# Recognition of a MarR family regulator by a helical minibinder

Target, a DNA-binding MarR family transcriptional regulator: MSRYQASGYWYGEGRSVPEAVDLLNLMRKYREAERKMRAATRGSMGMNETDMSALRFLLAAHRKGLVPRQRDFAEELGISNASVSVLIDRLCRDGYAERIVHPADRRSVGIVPTDYSDTDVRGTLHRMHEQMMDAVCTLSEAERVAVAKFLKAMIRSVEIEDEPSQPSRGKSQMAESTASSR

Starting binder, 73 residues: MAEELQELLEEFERLRREDPEAFRELYERYHVTIYLEFLIEVADGDMDFDEYMIFERLLEIMDEFAEEMRERE

The two are predicted to dock like this:
Amino acid sequence: MSRYQASGYWYGEGRSVPEAVDLLNLMRKYREAERKMRAATRGSMGMNETDMSALRFLLAAHRKGLVPRQRDFAEELGISNASVSVLIDRLCRDGYAERIVHPADRRSVGIVPTDYSDTDVRGTLHRMHEQMMDAVCTLSEAERVAVAKFLKAMIRSVEIEDEPSQPSRGKSQMAESTASSR
Amino acid sequence: MAEELQELLEEFERLRREDPEAFRELYERYHVTIYLEFLIEVADGDMDFDEYMIFERLLEIMDEFAEEMRERE
């Protein structure tokens, strides 16, 4: 008898569901994987948090048709003008922004975004999100209901609440919490 | 953000059929920023999947129009 036939308890007859602990451990693994993915995305951009905030500000201004000056970044970010100058140098070096003569005042410098593109990063993120959508789309309606119920319970378990929850007590499984759910 | 992004997408789709000159002006304003905004939202982890889908559609519109411009040349 091969060991693969003996492993029927993995997928075999009368299959047990995953242990409750296994589901909690899978959630932890998902959180860690997502954290690593976000860190890798930040790493590919070469940016710290302040750089990201500056780029957000720049892009929002651009959408409004505005060209910020360096002092506008200093005010928005709450940092010194010297720190802003270094930050803007970094954004420009890395291809996210450029300095121009300000359209309203040729003696001042405006900052504009560039048409930065990284096809490899974009393709990787696209494939990842497509795989996530595919995974959801393979679930039956009943499976999606069960997953949603579970995830809502987990969210409630870690949220700060004004009132105690009273967990449901069934014969075996964690149940949806009380009335503050929908 | 999702509401603002959805309104932007609807404006692009409307103008593409109704006012190509206005569409081009909107394209010139936004095509530079959409990809970087997408990357920032992925990196920050604040993006709902609805927002991801809107970004993907906006990126697709940007690519389609850029391809149309190349074909005219």

The site comprised target helices bearing M37 to R63 and V121 to M133, together with Y96 and the strand and loop from P113 to D118. Binder helix 2 made most of the contacts, while helix 3 lay against target R122 to M133.

All structures and binding effects described here were computed, not measured. Each trial altered the parent, meaning the best design up to that point.

## Trial 1: L36Y + V42E

L36Y + V42E left the predicted hold on the target neither tighter nor looser. On helix 2, binder Y36 added hydrogen bonds to the backbone of target G95 and Y116. Binder E42 gave up packing against target M37 and T41 and bonded to H129. Gains and losses may have cancelled, and neither change was kept.

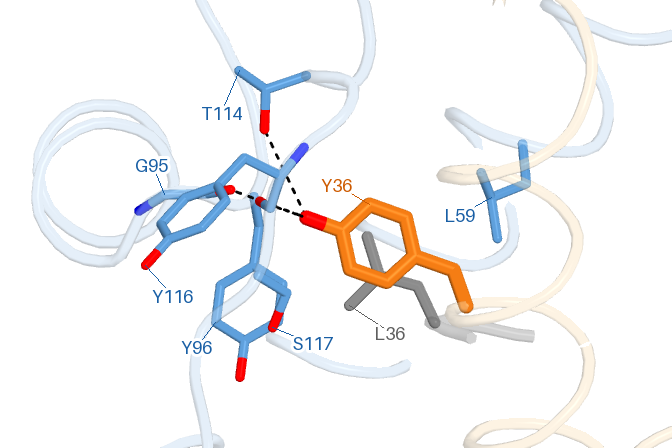
L36Y near target G95, Y96 and Y116, with the old side chain gray, the new one orange and target residues blue. Throughout, dashed lines are the polar contacts of just the one model drawn; the text counts only contacts that most of the models share.

## Trial 2: R29Y

Predicted binding after R29Y remained comparable. The helix 2 arginine had bonded to the backbone of target R63; tyrosine instead bonded to the backbone of H62 and rested against that residue. The exchange appeared even, and the parent stayed.

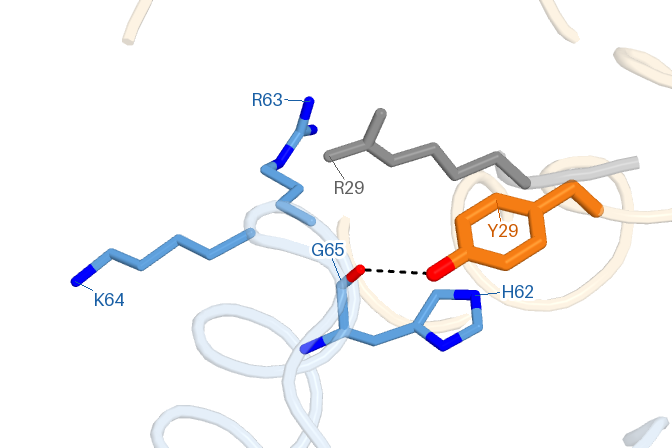
R29Y beside target H62 and R63.

## Trial 3: E37N + E41D

With E37N + E41D, the variant matched the parent in modelled binding and was not adopted. The shorter helix 2 side chains lost their salt bridges to target R63 and R56, respectively. Those bridges may have been worth little, as is common where water competes for charged groups.

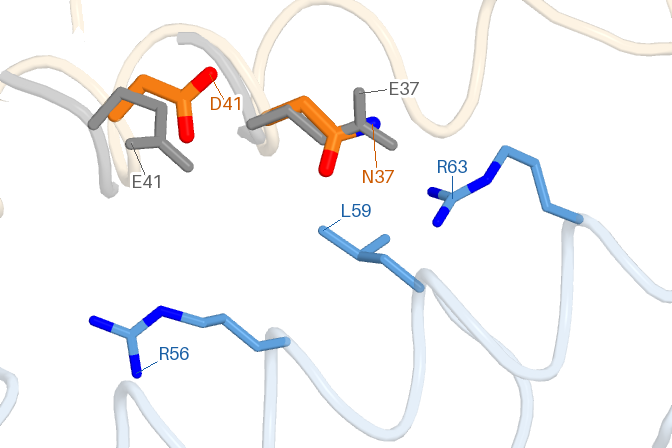
E37N + E41D opposite target R56, L59 and R63.

## Trial 4: T33L + L59F

Once the binder acquired T33L + L59F, the complex was predicted to be more stable. Binder T33 had touched target L59 and H62; leucine lay against target L59 and R63, plausibly burying more nonpolar surface. On helix 3, binder F59 preserved the contact with target R122. This trial alone could not separate the changes, and both were carried forward.

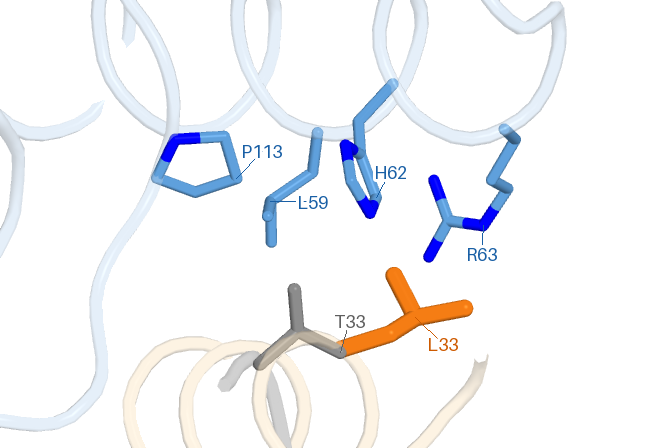
T33L among target L59, H62, R63 and P113.

## Trial 5: H31S + V32P + L36K

H31S + V32P + L36K made predicted binding stronger. Binder S31 retained a hydrogen bond to target D115, while binder P32 kept only target P113 of valine's partners. Binder K36 laid its hydrocarbon stem against target L55, L59 and Y96 and bonded to the T114 backbone, which a leucine side chain cannot do. All three entered the parent together.

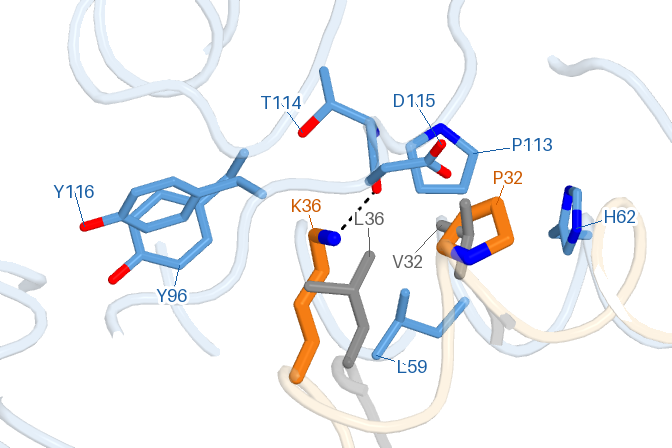
L36K + V32P near target L59, Y96, P113 and T114.

## Trial 6: R29N + F49R

The computed effect of R29N + F49R was a much looser hold. Binder N29 lost the bond to the target R63 backbone. On helix 3, F49 had covered target H129, M132 and M133, whereas arginine reached only M133. A charge probably suited this methionine-rich patch poorly, although either change could have contributed. Both were dropped.

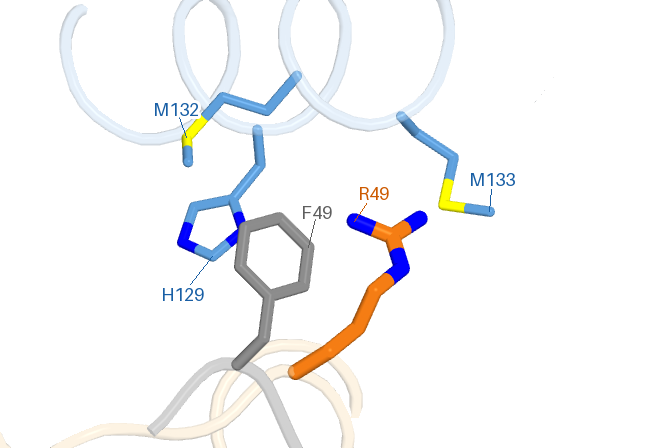
F49R facing target H129, M132 and M133.

## Trial 7: Y35F

After Y35F, modelled binding remained comparable, and tyrosine was retained. Either ring lay against target Y116, S117, D118 and R122, suggesting that the hydroxyl added little at this helix 2 position.

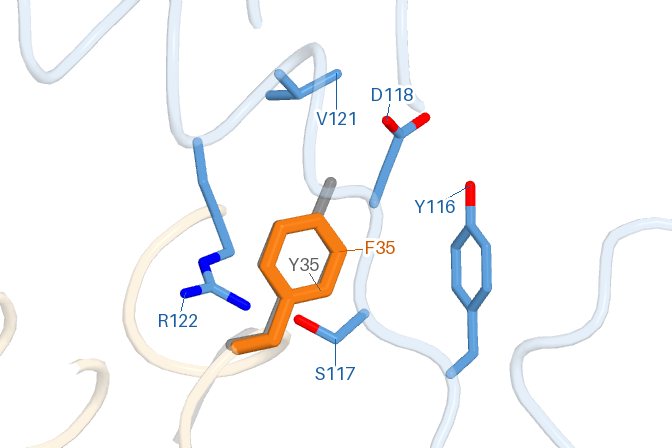
Y35F against target Y116, S117, D118 and R122.

## Trial 8: F59L

The reversion F59L was predicted to match the parent, which kept F59. Both side chains contacted target R122, so an aromatic ring seemed unnecessary. This pointed to T33L as the likelier source of the gain in trial 4.

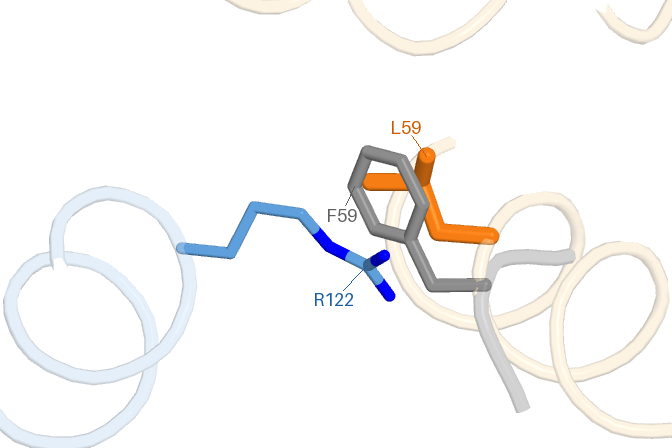
F59L beside target R122.

## Trial 9: A43G + E56P

With A43G + E56P, the modelled complex was far less stable, and the pair was discarded. Glycine replaced alanine's packing against target R42 with a backbone hydrogen bond, and proline lost glutamate's bond to target H126. Both substitutes also tend to destabilize helices, so either could have been responsible.

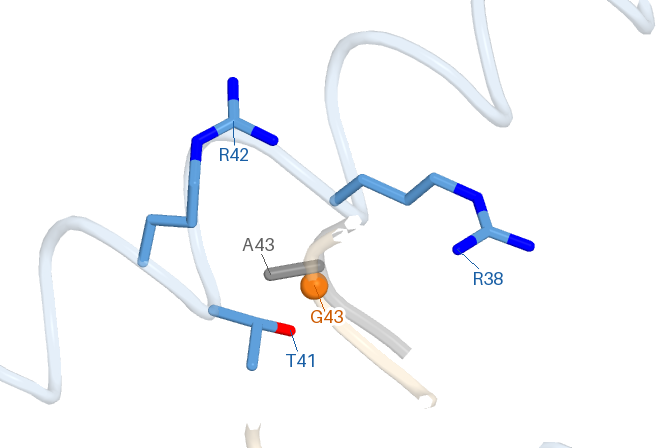
A43G near target R38, T41 and R42.

## Trial 10: K36N + F59R

K36N + F59R made computed binding much weaker. Binder N36 still bonded to the target T114 backbone but no longer reached L55 or Y96. Binder R59 brought a positive charge close to target R122. Lost packing and repulsion were both plausible causes, and the parent stood.

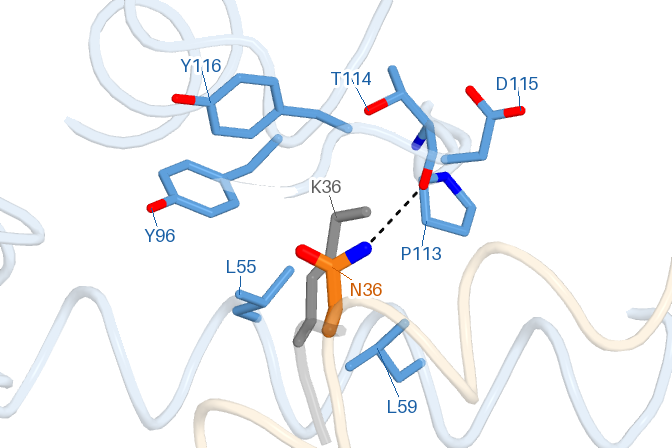
K36N among target L55, L59, Y96 and T114.

## Trial 11: K36D + F49Y + Y52R

With K36D + F49Y + Y52R, the predicted association deteriorated sharply. Binder D36 bonded to the backbone of target Y116 instead of T114 and lost touch with L55. Binder Y49 left target M132 and M133, while binder R52 gained a bond to the target L125 backbone. No single cause was isolated, and none of the changes was kept.

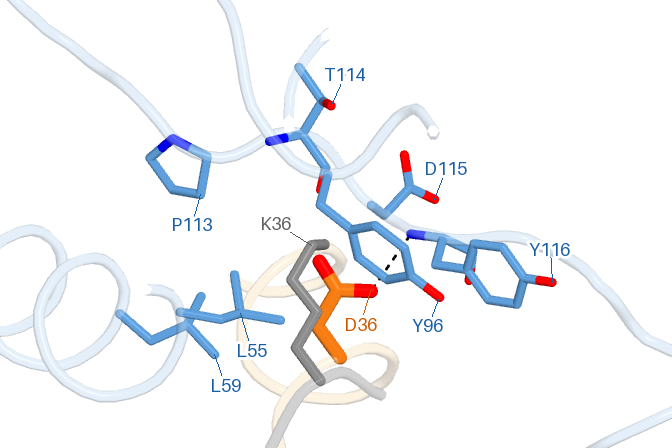
K36D near target Y96, T114, D115 and Y116.

## Trial 12: K36L

K36L greatly loosened the predicted hold, so lysine stayed. Leucine lay against target L59, Y96 and Y116 but lost the L55 contact and the T114 backbone bond. This lone reversion showed that lysine mattered in this parent, probably because it combined nonpolar packing with a hydrogen-bonding tip.

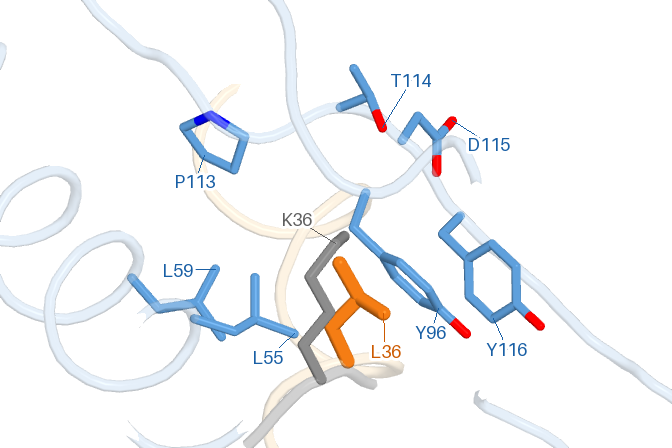
K36L among target L55, L59, Y96, T114 and Y116.

## Trial 13: L33F + F59L

Modelled binding after L33F + F59L deteriorated greatly, and the parent was retained. Binder L33 had rested against target L59 and H62, but phenylalanine found no lasting contact. Since F59L alone had been neutral, the loss probably arose at binder position 33, where a rigid ring may not have fitted.

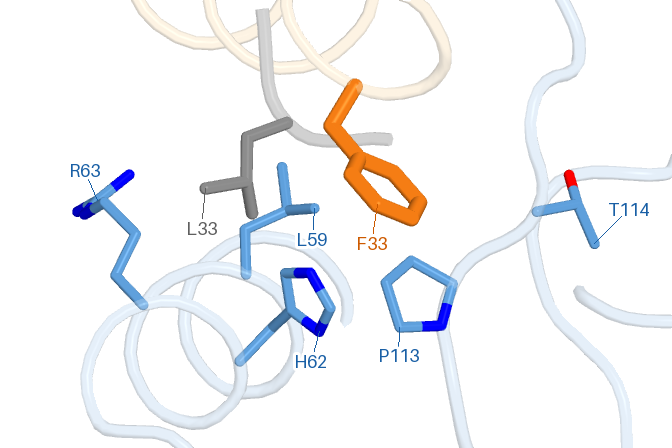
L33F near target L59, H62 and R63.

## Trial 14: A43I

With A43I, the variant was predicted to outperform the parent as a binder, and replaced it. Alanine had touched only target R42; isoleucine reached T41 as well. The larger, branched side chain apparently filled spare room at this end of helix 2.

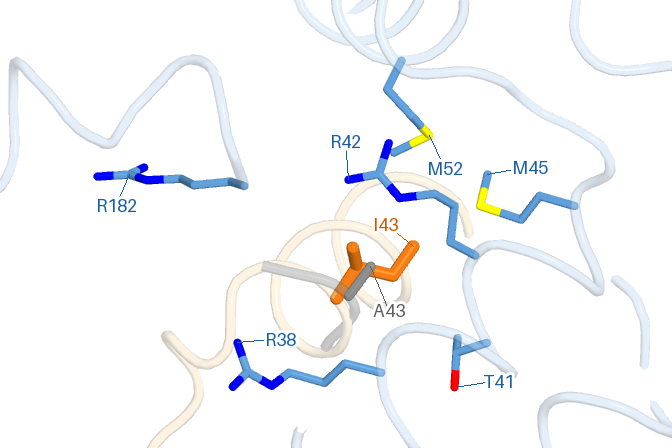
A43I against target T41 and R42.

## Trial 15: L39I

When the binder acquired L39I, the computed complex became far less stable, so leucine remained. Isoleucine kept target M45 and added D118 and V121, but binder R29, P32 and L33 lost contacts with target H62, P113 and R63, respectively. Branching nearer the backbone may have shifted helix 2; the local contacts alone did not explain the loss.

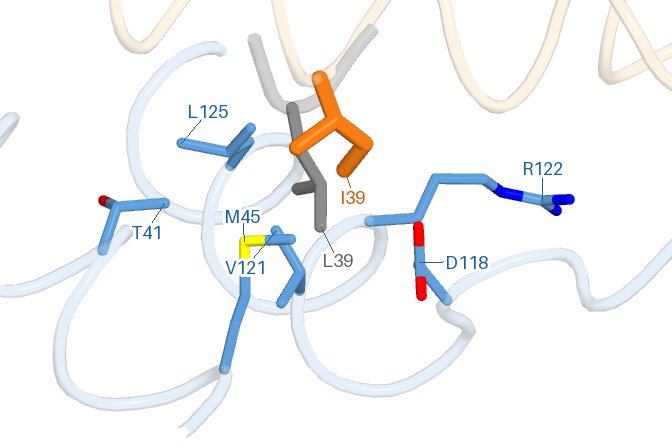
L39I among target M45, D118 and V121.

## Trial 16: Y35Q + K36R

Y35Q + K36R made predicted binding much weaker and was rejected. Of the target residues around the tyrosine ring, glutamine touched only S117. Arginine preserved lysine's charge and its bond to target T114 but lost Y96. Reduced packing at either position could have accounted for the result.

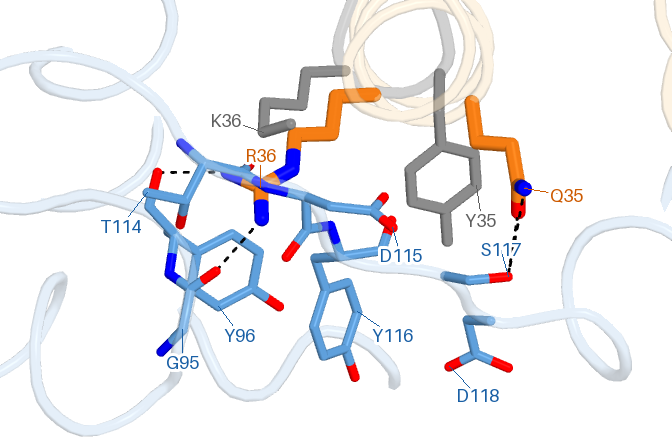
Y35Q + K36R near target Y96, T114, Y116 and S117.

## Trial 17: I43Y

With I43Y, the modelled association deteriorated, and isoleucine stayed. Tyrosine reached target M45, E49 and M52 and hydrogen-bonded to E49, but left T41. A close fit beside target T41 and R42 seemed to matter more than a wider reach.

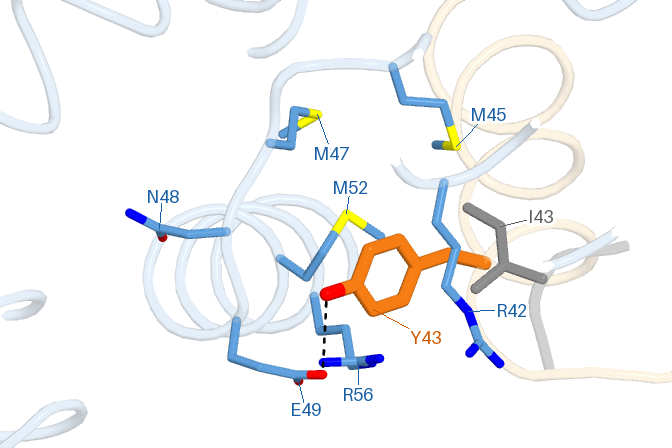
I43Y among target R42, M45, E49 and M52.

## Trial 18: Y35F

Y35F, now on the parent carrying I43, left the predicted hold about the same and was not adopted. The ring again met target Y116, S117, D118 and R122, consistent with a dispensable hydroxyl.

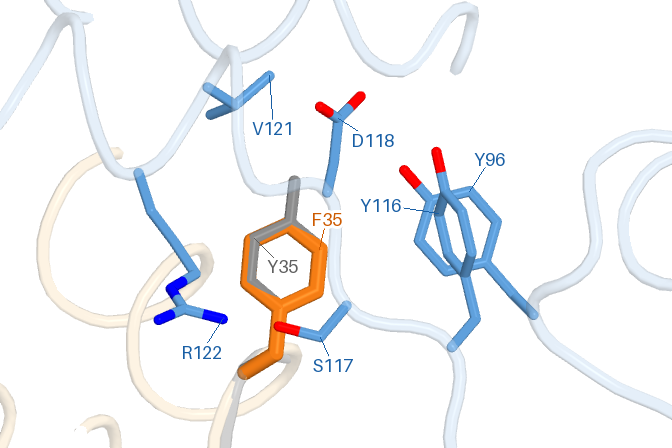
Y35F beside target Y116, S117, D118 and R122.

## The resulting design

The best design carried H31S + V32P + T33L + L36K + A43I + L59F. It was predicted to bind far better than the starting binder, and its interface was modelled with confidence.

Final binder: MAEELQELLEEFERLRREDPEAFRELYERYSPLIYKEFLIEVIDGDMDFDEYMIFERLFEIMDEFAEEMRERE

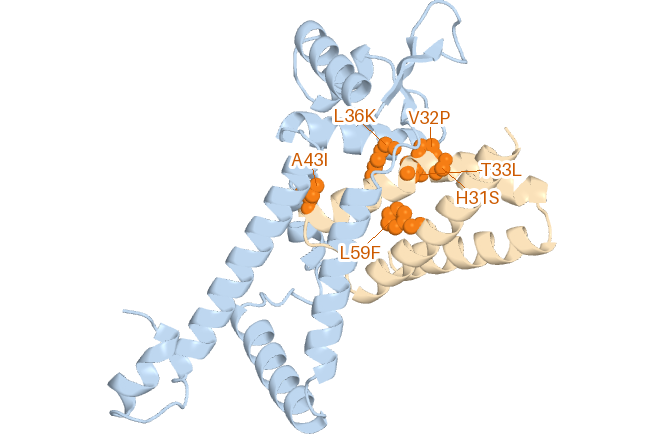
The final complex, with the target pale blue, the binder pale orange and side chains that differ from the start as orange spheres.

## What the target wants from a binder

The predictions favored closely fitted side chains along binder helix 2: leucine at 33 against target L59, an aromatic ring at 35 against the Y116 to D118 loop, leucine at 39 against M45, and isoleucine at 43 against T41 and R42. At binder position 36 they favored lysine, the only residue tried that both contacted target Y96 and bonded to the T114 backbone.

On helix 3, the favored designs kept F49 against target H129 and M133, and E56 bonded to target H126, although neither was tested alone. Binder position 59 accepted leucine or phenylalanine, and the salt bridges from binder E37 and E41 appeared dispensable in the starting design.

The predictions argued against phenylalanine at binder position 33, leucine at 36, isoleucine at 39 and tyrosine at 43. With less certainty, because the changes came in combination, they also disfavored glycine or proline at 43 and 56, respectively, and arginine facing target M133 or R122.